Sequence changes in a minibinder against phospholipase A2 AP-PLA2-II

The target was phospholipase A2 AP-PLA2-II, from Valvatida.

Target sequence: MKTFLILAMAVALAKAQSTDEITNLVQFGKLVMCLGNIGYTEGLEYDGYGCFCGKGGKGTPVDATDRCCEVHDNCYGQAVEEGKCWSVETYGTTYWYDQSTSGSCSIRCWEEGDYNSLVPRKACKAAICECDRKAAQCFADNRPTFNRKYLNYAKDTC

Starting binder: GVTEEDIINDDEDAQFLATLIKRRILRYMKEHPNIPDPKLVEFMDKLLELSGDARAMLKYAFAPENAEQSNKLAAKILH

Predicted complex (target, then binder):
């Protein structure tokens, strides 16, 4: 186990209540609300839905909405596996995106080249934004089969 | 920018985050009925008490004097 990774994890845990981590949760929620054309009450329904939405995830997705979350979890994992993000950055980074609500909501995640050259960790920021955007779009696309029986799902059955 | 103060001062962002934290605290407590850390339990109880006022809850949660318990809680409910 690498000393640098242990230190980075300790710093991230000490900063778990930092603005960056909180902002990432708020940013994802904003994408979900915009792309789904839903309010924050409906947006929060995804937290704890099925086997994969929210904290943790294992087993088999219960439906298409839950599969969005499984893909989202794997998207974060792939960003770490490809070396774009450190593990702690998957919940402790802030990204930029362009949003248009003229007509339907449209989201464009900033790519690495869009960021100022002084901004650190651009590959991670771009990757996490794209994971979040895809999940938010997936939620919107699958809203018609969203089922309230999977809210606050007992994940020990997964 | 996007800071704790920015979130706290934007009513919609504050309400979203406070509601998310409340939901995750309640889920965590349900999944762990015997939490062996009385200071953490007290901190969670205080957040739930304040949860009707998103700004108050978030200011308490992110106050520097509460950082030890905030970091512990974040480790349990954010991942």
């Amino acid at each position: 186990m690498k000393t640098f990774l242990i230190l980075a994890m300790a710093v991230a845990l000490a900063k778990a209540q930092s603005t960056d981590e909180i902002t990432n949760l708020v940013q994802f929620g904003k994408l979900v609300m915009c792309l789904g054309n839903i309010g924050y009450t409906e947006g929060l329904e995804y937290d704890g839905y099925g086997c994969f939405c929210g904290k943790g995830g294992k087993g088999t997705p219960v439906d298409a909405t839950d599969r969005c979350c499984e893909v989202h979890d794997n998207c974060y994992g792939q960003a770490v596996e490809e070396g774009k993000c450190w593990s702690v950055e998957t919940y402790g980074t802030t990204y930029w995106y362009d949003q248009s609500t003229s007509g339907s909501c449209s989201i464009r995640c900033w790519e690495e080249g869009d960021y100022n050259s002084l901004v650190p960790r651009k590959a991670c920021k771009a990757a996490i934004c794209e994971c979040d955007r895809k999940a938010a779009q997936c939620f919107a696309d699958n809203r018609p089969t969203f089922n309230r029986k999977y809210l606050n799902y007992a994940k020990d059955t997964c | 920018g996007v800071t704790e103060e920015d979130i706290i001062n934007d009513d919609e962002d504050a309400q979203f985050l406070a509601t998310l934290i409340k939901r995750r605290i309640l889920r965590y407590m349900k999944e762990h009925p015997n939490i062996p850390d009385p200071k953490l339990v007290e901190f969670m109880d205080k957040l739930l008490e304040l949860s009707g006022d998103a700004r108050a809850m978030l200011k308490y949660a992110f106050a520097p004097e509460n950082a030890e318990q905030s970091n512990k809680l974040a480790a349990k409910i954010l991942h």

Every structure and every change in binding described here was predicted by computation, not measured.

1. The first mutant combined p.Phe62Gln + p.Lys76Gln. In binder helix 4, Phe62 had rested against target Ile22, while Lys76 in helix 5 had only grazed target Lys55. Together the changes yielded a looser predicted binder, so the starting sequence remained the working design. The mutant could not be placed reliably on the target. Losing a hydrophobic contact may have hurt, but neither change was tested alone.

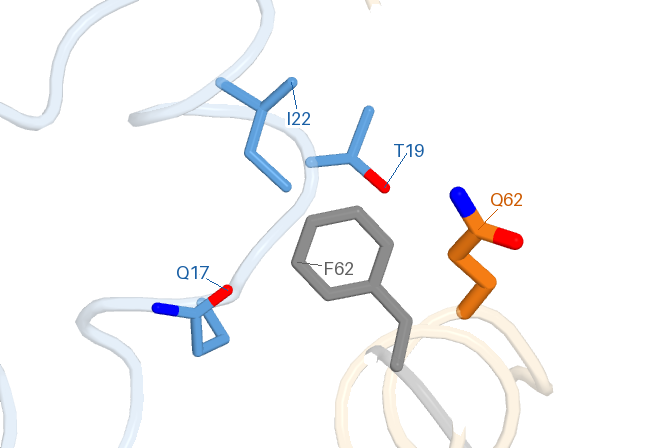
The p.Phe62Gln change, overlaid on the earlier pose, with the old side chain gray, the new one orange and target Gln17, Thr19 and Ile22 blue. Each close-up shows one of several predicted models, with close polar atoms joined by dashes; a bond that most other predictions lack is treated as absent in the text.

2. In helix 1, p.Glu4Leu replaced a glutamate that lay against target Thr19. The predicted direction of binding was upward, and this became the working design. Leu4 kept that contact, while the pose shifted to bring binder Val2 against target Lys30 and binder Ile7 against target Val26. Leucine probably suited the threonine's methyl group better than a charged side chain did.

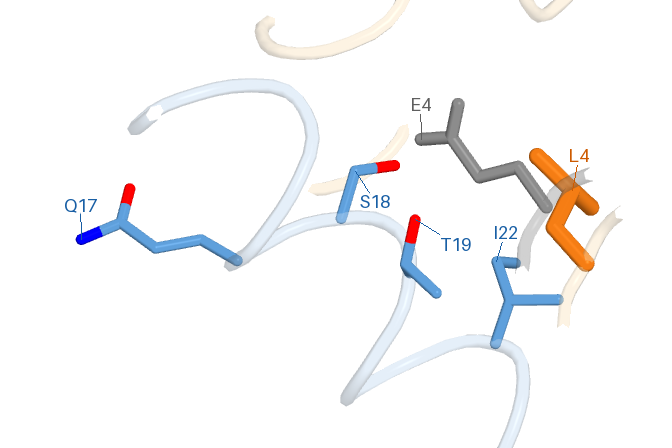
The p.Glu4Leu change beside target Gln17, Ser18, Thr19 and Ile22.

3. The change p.Phe16Tyr added a hydroxyl to a helix 2 ring nestled among target Val26, Gly29, Met33, Tyr40 and Leu44. Carrying it, the binder was predicted to bind far worse than the working design, and Phe16 stayed. No dependable pose emerged. This largely nonpolar pocket probably could not repay the cost of stripping water from a hydroxyl.

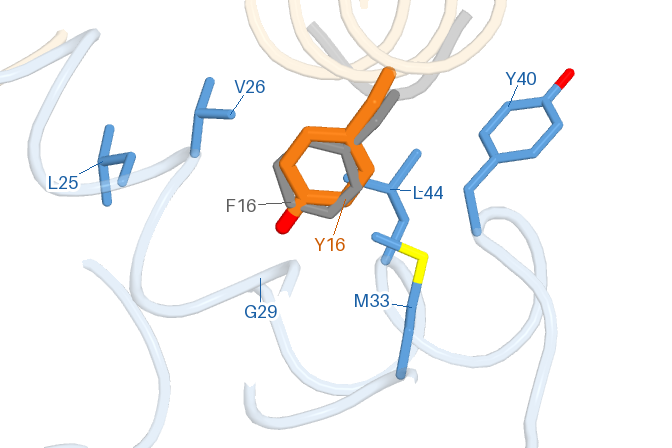
The p.Phe16Tyr change among target Val26, Gly29, Met33, Tyr40 and Leu44.

4. With p.Phe16Trp, a larger ring replaced phenylalanine in the same pocket. Predicted affinity was reduced, and the change was dropped. Trp16 reached the same target residues, but binder Arg27 and Lys76 lost hydrogen bonds to target Asp47 and Lys55, respectively. The pocket seemed to tolerate bulk better than a hydroxyl, though at a cost elsewhere.

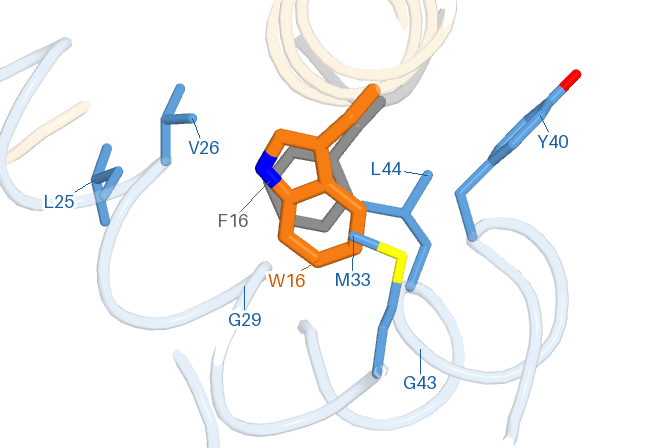
The p.Phe16Trp change among target Val26, Gly29, Met33, Tyr40 and Leu44.

5. In the binder's N-terminal loop, p.Val2His replaced a valine touching target Lys30. Binding was expected to hold, and the working design kept valine. His2 made a backbone hydrogen bond to target Thr23 instead, apparently an even trade.

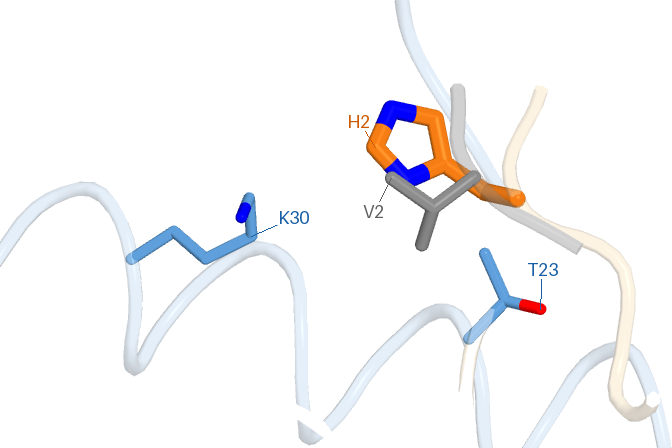
The p.Val2His change near target Thr23 and Lys30.

6. The change p.Ile7Glu put a charge in helix 1 where isoleucine had leaned on target Thr23 and Val26. It yielded a looser binder in the prediction and was set aside. Glu7 found no lasting partner, and the pose shifted, suggesting that this patch of target helix needed a nonpolar neighbour.

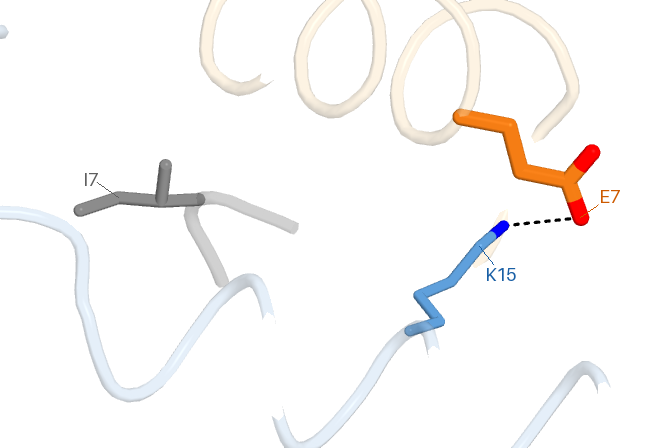
The p.Ile7Glu change with target Lys15, the old binder overlaid on the new pose.

7. In helix 2, p.Arg24Val removed an arginine that formed a salt bridge with target Asp47. Predicted binding went sharply downward, so Arg24 stayed. The mutant's placement was uncertain, but a short, neutral valine could not replace the charge pair, which was the likely cause.

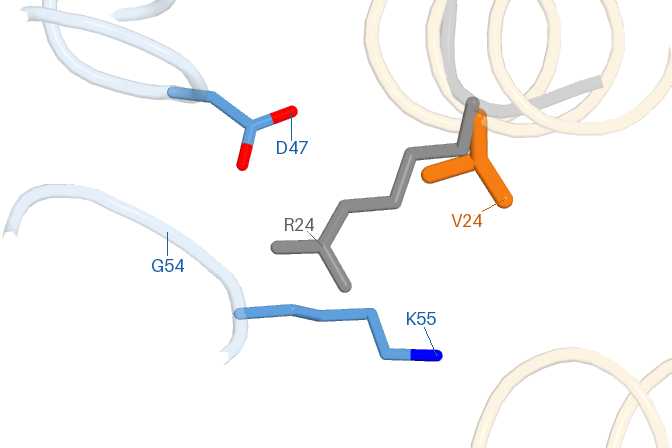
The p.Arg24Val change, overlaid on the earlier pose, near target Asp47, Gly54 and Lys55.

8. The change p.Thr19Gln lengthened a binder helix 2 residue that touched target Tyr40 and Leu44. Carrying it, the binder was predicted to bind better, and it became the working design. Gln19 kept both partners, and binder Arg27 settled against target Asp47. A flexible side chain without threonine's branch may have fitted this surface more easily.

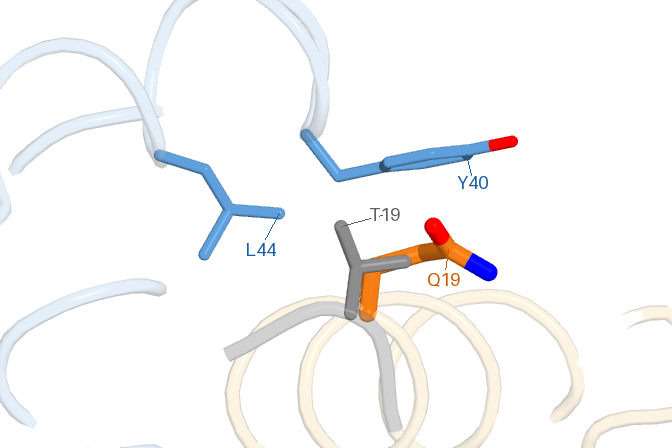
The p.Thr19Gln change beside target Tyr40 and Leu44.

9. Further along helix 2 came p.Arg27His. The arginine had formed a salt bridge with target Asp47 and hydrogen bonds to that residue's backbone and to target Asn152. Computed affinity was reduced, and arginine was retained. His27 held no stable contact, probably because histidine is shorter and mostly uncharged.

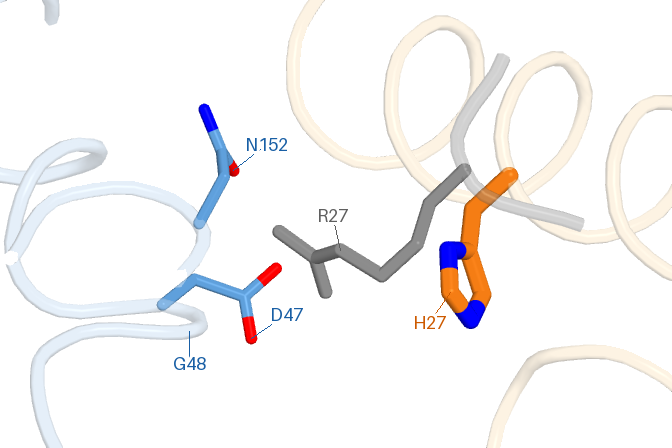
The p.Arg27His change near target Asp47, Gly48 and Asn152.

10. The change p.Val2Leu extended the loop valine, which by then lay against target Thr23. Binding was expected to rise, and the change joined the working design. Leu2 spanned target Thr23, Val26 and Gln27, while binder Leu78 met target Glu21. Added nonpolar reach, which histidine had not offered, plausibly explained the gain.

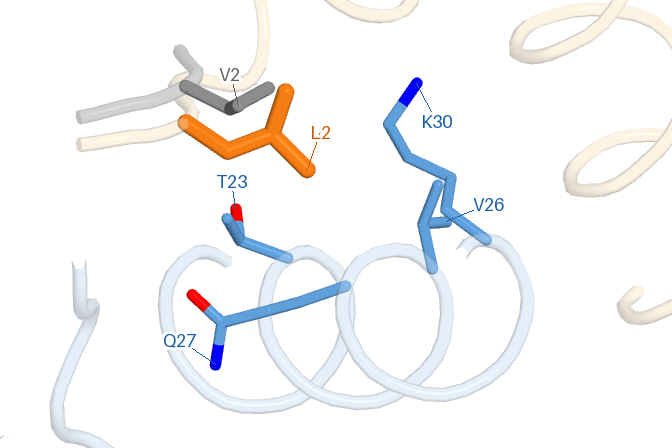
The p.Val2Leu change beside target Thr23, Val26, Gln27 and Lys30.

11. In helix 2, p.Tyr28Leu replaced a tyrosine with no persistent target contact. It yielded a binder predicted to be equivalent to the working design and was not kept. Leu28 likewise found no partner, so the position seemed to contribute little to binding.

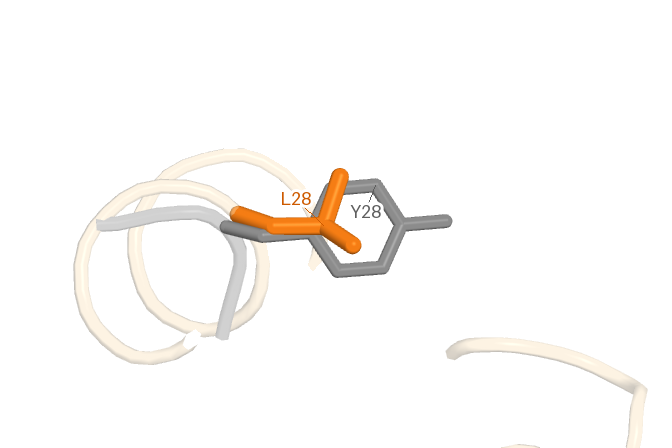
The p.Tyr28Leu change, with no target residue near enough to draw.

12. At the binder's C-terminus, p.His79Tyr replaced a residue that made a backbone hydrogen bond to target Glu21. The modelled direction of binding was downward, and His79 stayed. Tyr79 lay against target Tyr91 instead, while binder Leu78 lost target Glu21 and binder Gln19 lost target Tyr40. The aromatic contact apparently did not cover those losses.

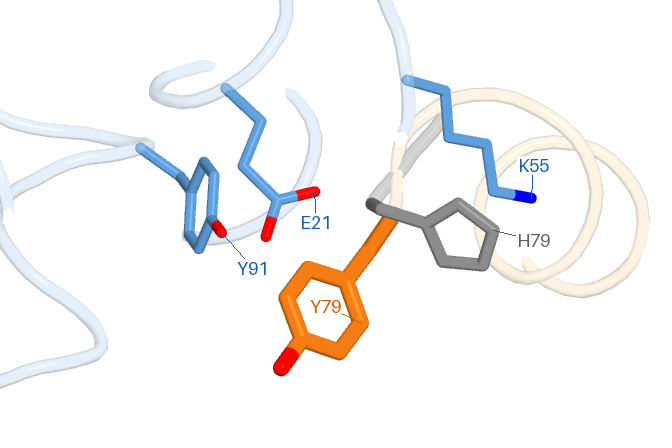
The p.His79Tyr change near target Glu21, Lys55 and Tyr91.

13. The change p.Arg24His put histidine in place of the arginine paired with target Asp47. Carrying it, the binder was predicted to bind far worse than the working design, which stood. No trustworthy pose was obtained. As with valine, the likely problem was the loss of arginine's reach and charge.

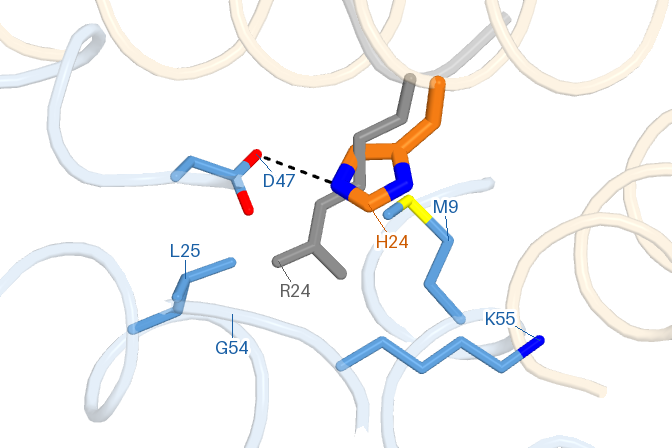
The p.Arg24His change near target Leu25, Asp47, Gly54 and Lys55.

14. Early in helix 2, p.Asp11Glu lengthened an acidic residue that had no regular partner on the target. Predicted affinity was essentially unchanged, and Asp11 stayed. Glu11 was also unengaged, which probably explained the result, although binder His79 gained contacts with target Glu21.

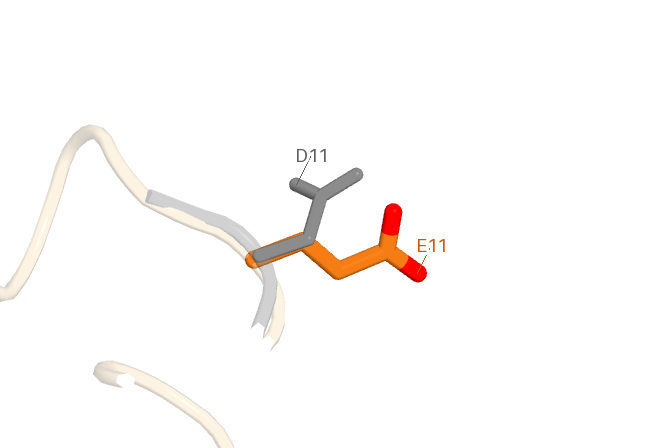
The p.Asp11Glu change, with no target residue within drawing distance.

15. With p.Ile7Phe, a ring replaced the isoleucine resting on target Thr23 and Val26. Binding was expected to fall steeply, and Ile7 was retained. Phe7 kept both partners and added target Ile22, but binder Leu2 lost target Val26 and Gln27. The ring may have crowded out its neighbour, so shape seemed to matter here as well as hydrophobicity.

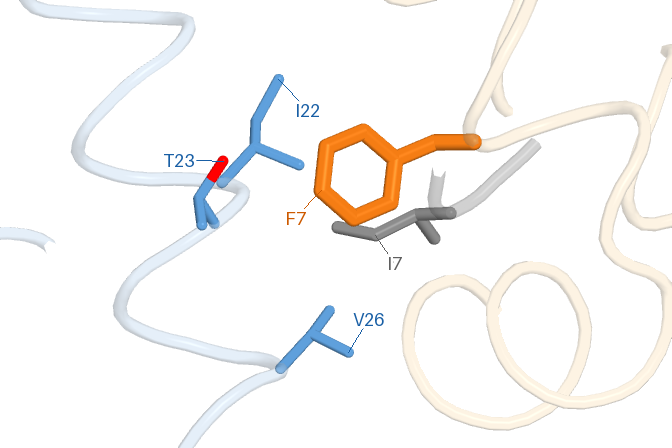
The p.Ile7Phe change beside target Ile22, Thr23 and Val26.

16. The change p.Arg27Asn replaced the arginine linking target Asp47 and Asn152. It yielded a looser predicted binder and was discarded. Like histidine before it, Asn27 made no lasting contact. Hydrogen-bonding groups were apparently insufficient without length and positive charge.

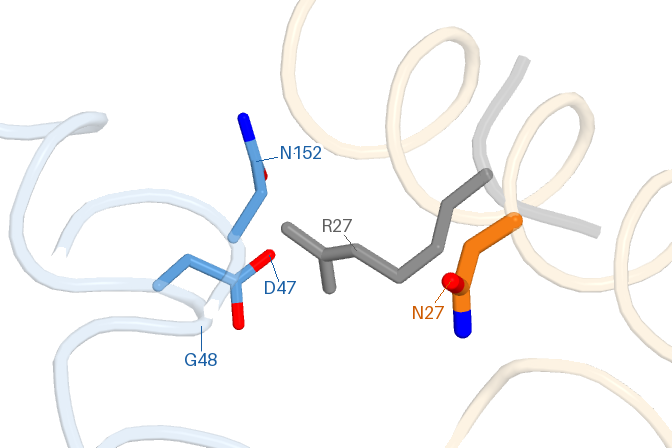
The p.Arg27Asn change near target Asp47, Gly48 and Asn152.

17. Helix 2 next received p.Asp13Tyr + p.Leu20Phe. Binder Asp13 had touched target Val26 and formed a salt bridge with target Lys30, while binder Leu20 had sat against target Leu25, Leu44 and Asp47. Predicted binding moved downward, and neither change was kept. Tyr13 added target Met33 but gave up the salt bridge, and Phe20 kept leucine's partners. Binder Arg23 also lost its salt bridge to target Asp47. The broken charge pairs may have outweighed the new packing, though the two changes' effects could not be separated.

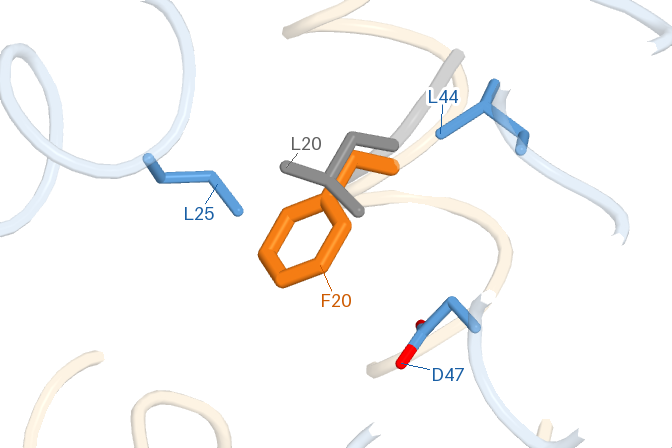
The p.Leu20Phe change beside target Leu25, Leu44 and Asp47.

18. Another helix 2 mutant combined p.Gln15Ile + p.Leu17Ala. Binder Gln15 had touched and hydrogen-bonded to target Tyr40, and binder Leu17 had contacted target Ile22 and Val26. Carrying both changes, the binder was predicted to bind far better and became the working design. Ile15 lay against target Tyr40 without the hydrogen bond, and Ala17 kept only target Ile22. Binder Glu12, Ile21 and Phe62 gained contacts with target Tyr40, Ile22 and Ser18, respectively, though some others were lost. Isoleucine may have suited the aromatic ring, and alanine may have let the helices settle closer, but neither could be credited alone.

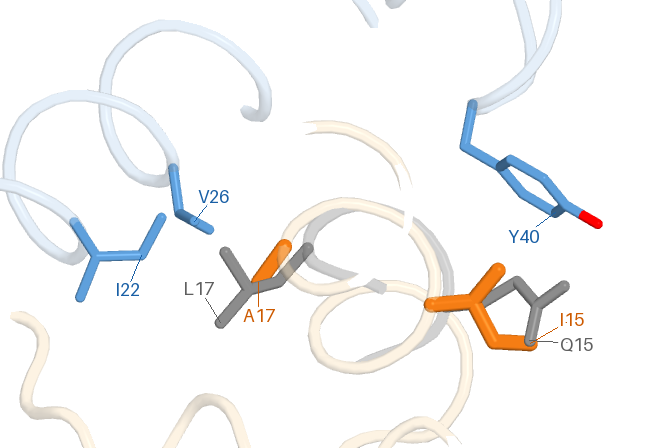
The p.Gln15Ile + p.Leu17Ala changes with target Ile22, Val26 and Tyr40.

The best design overall carried p.Val2Leu + p.Glu4Leu + p.Gln15Ile + p.Leu17Ala + p.Thr19Gln. It was predicted to bind far better than the start, with a confidently modelled interface.

Final binder: GLTLEDIINDDEDAIFAAQLIKRRILRYMKEHPNIPDPKLVEFMDKLLELSGDARAMLKYAFAPENAEQSNKLAAKILH

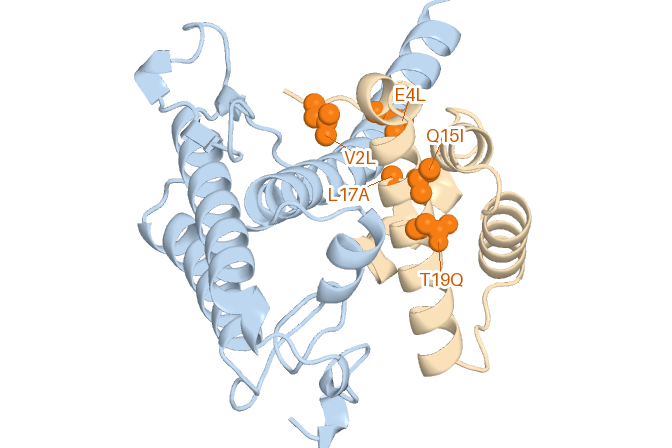
The whole final complex, with the target pale blue, the binder pale orange and side chains that differ from the start as orange spheres.

Against this target, the predictions favored an interface centred on binder helix 2, with Phe16 in the pocket lined by target Val26, Gly29, Met33, Tyr40 and Leu44. Beside it, the long, positive side chains of binder Arg23, Arg24 and Arg27 converged on target Asp47. Glutamine was preferred to threonine at binder position 19. Binder Ile15 with Ala17, and Asp13 with Leu20, were also favored, though each was compared only as a pair. Along the target helix from Thr19 to Lys30, medium-sized aliphatic side chains did best, as in binder Leu2, Leu4 and Ile7. Binder Phe62 and His79 extended the interface at target Ile22 and Glu21, respectively.

The predictions argued most strongly against replacing binder Arg24, adding a hydroxyl to Phe16 or putting phenylalanine at position 7. They also disfavored shorter side chains at 27, a negative charge at 7, tryptophan at 16 and tyrosine at 79.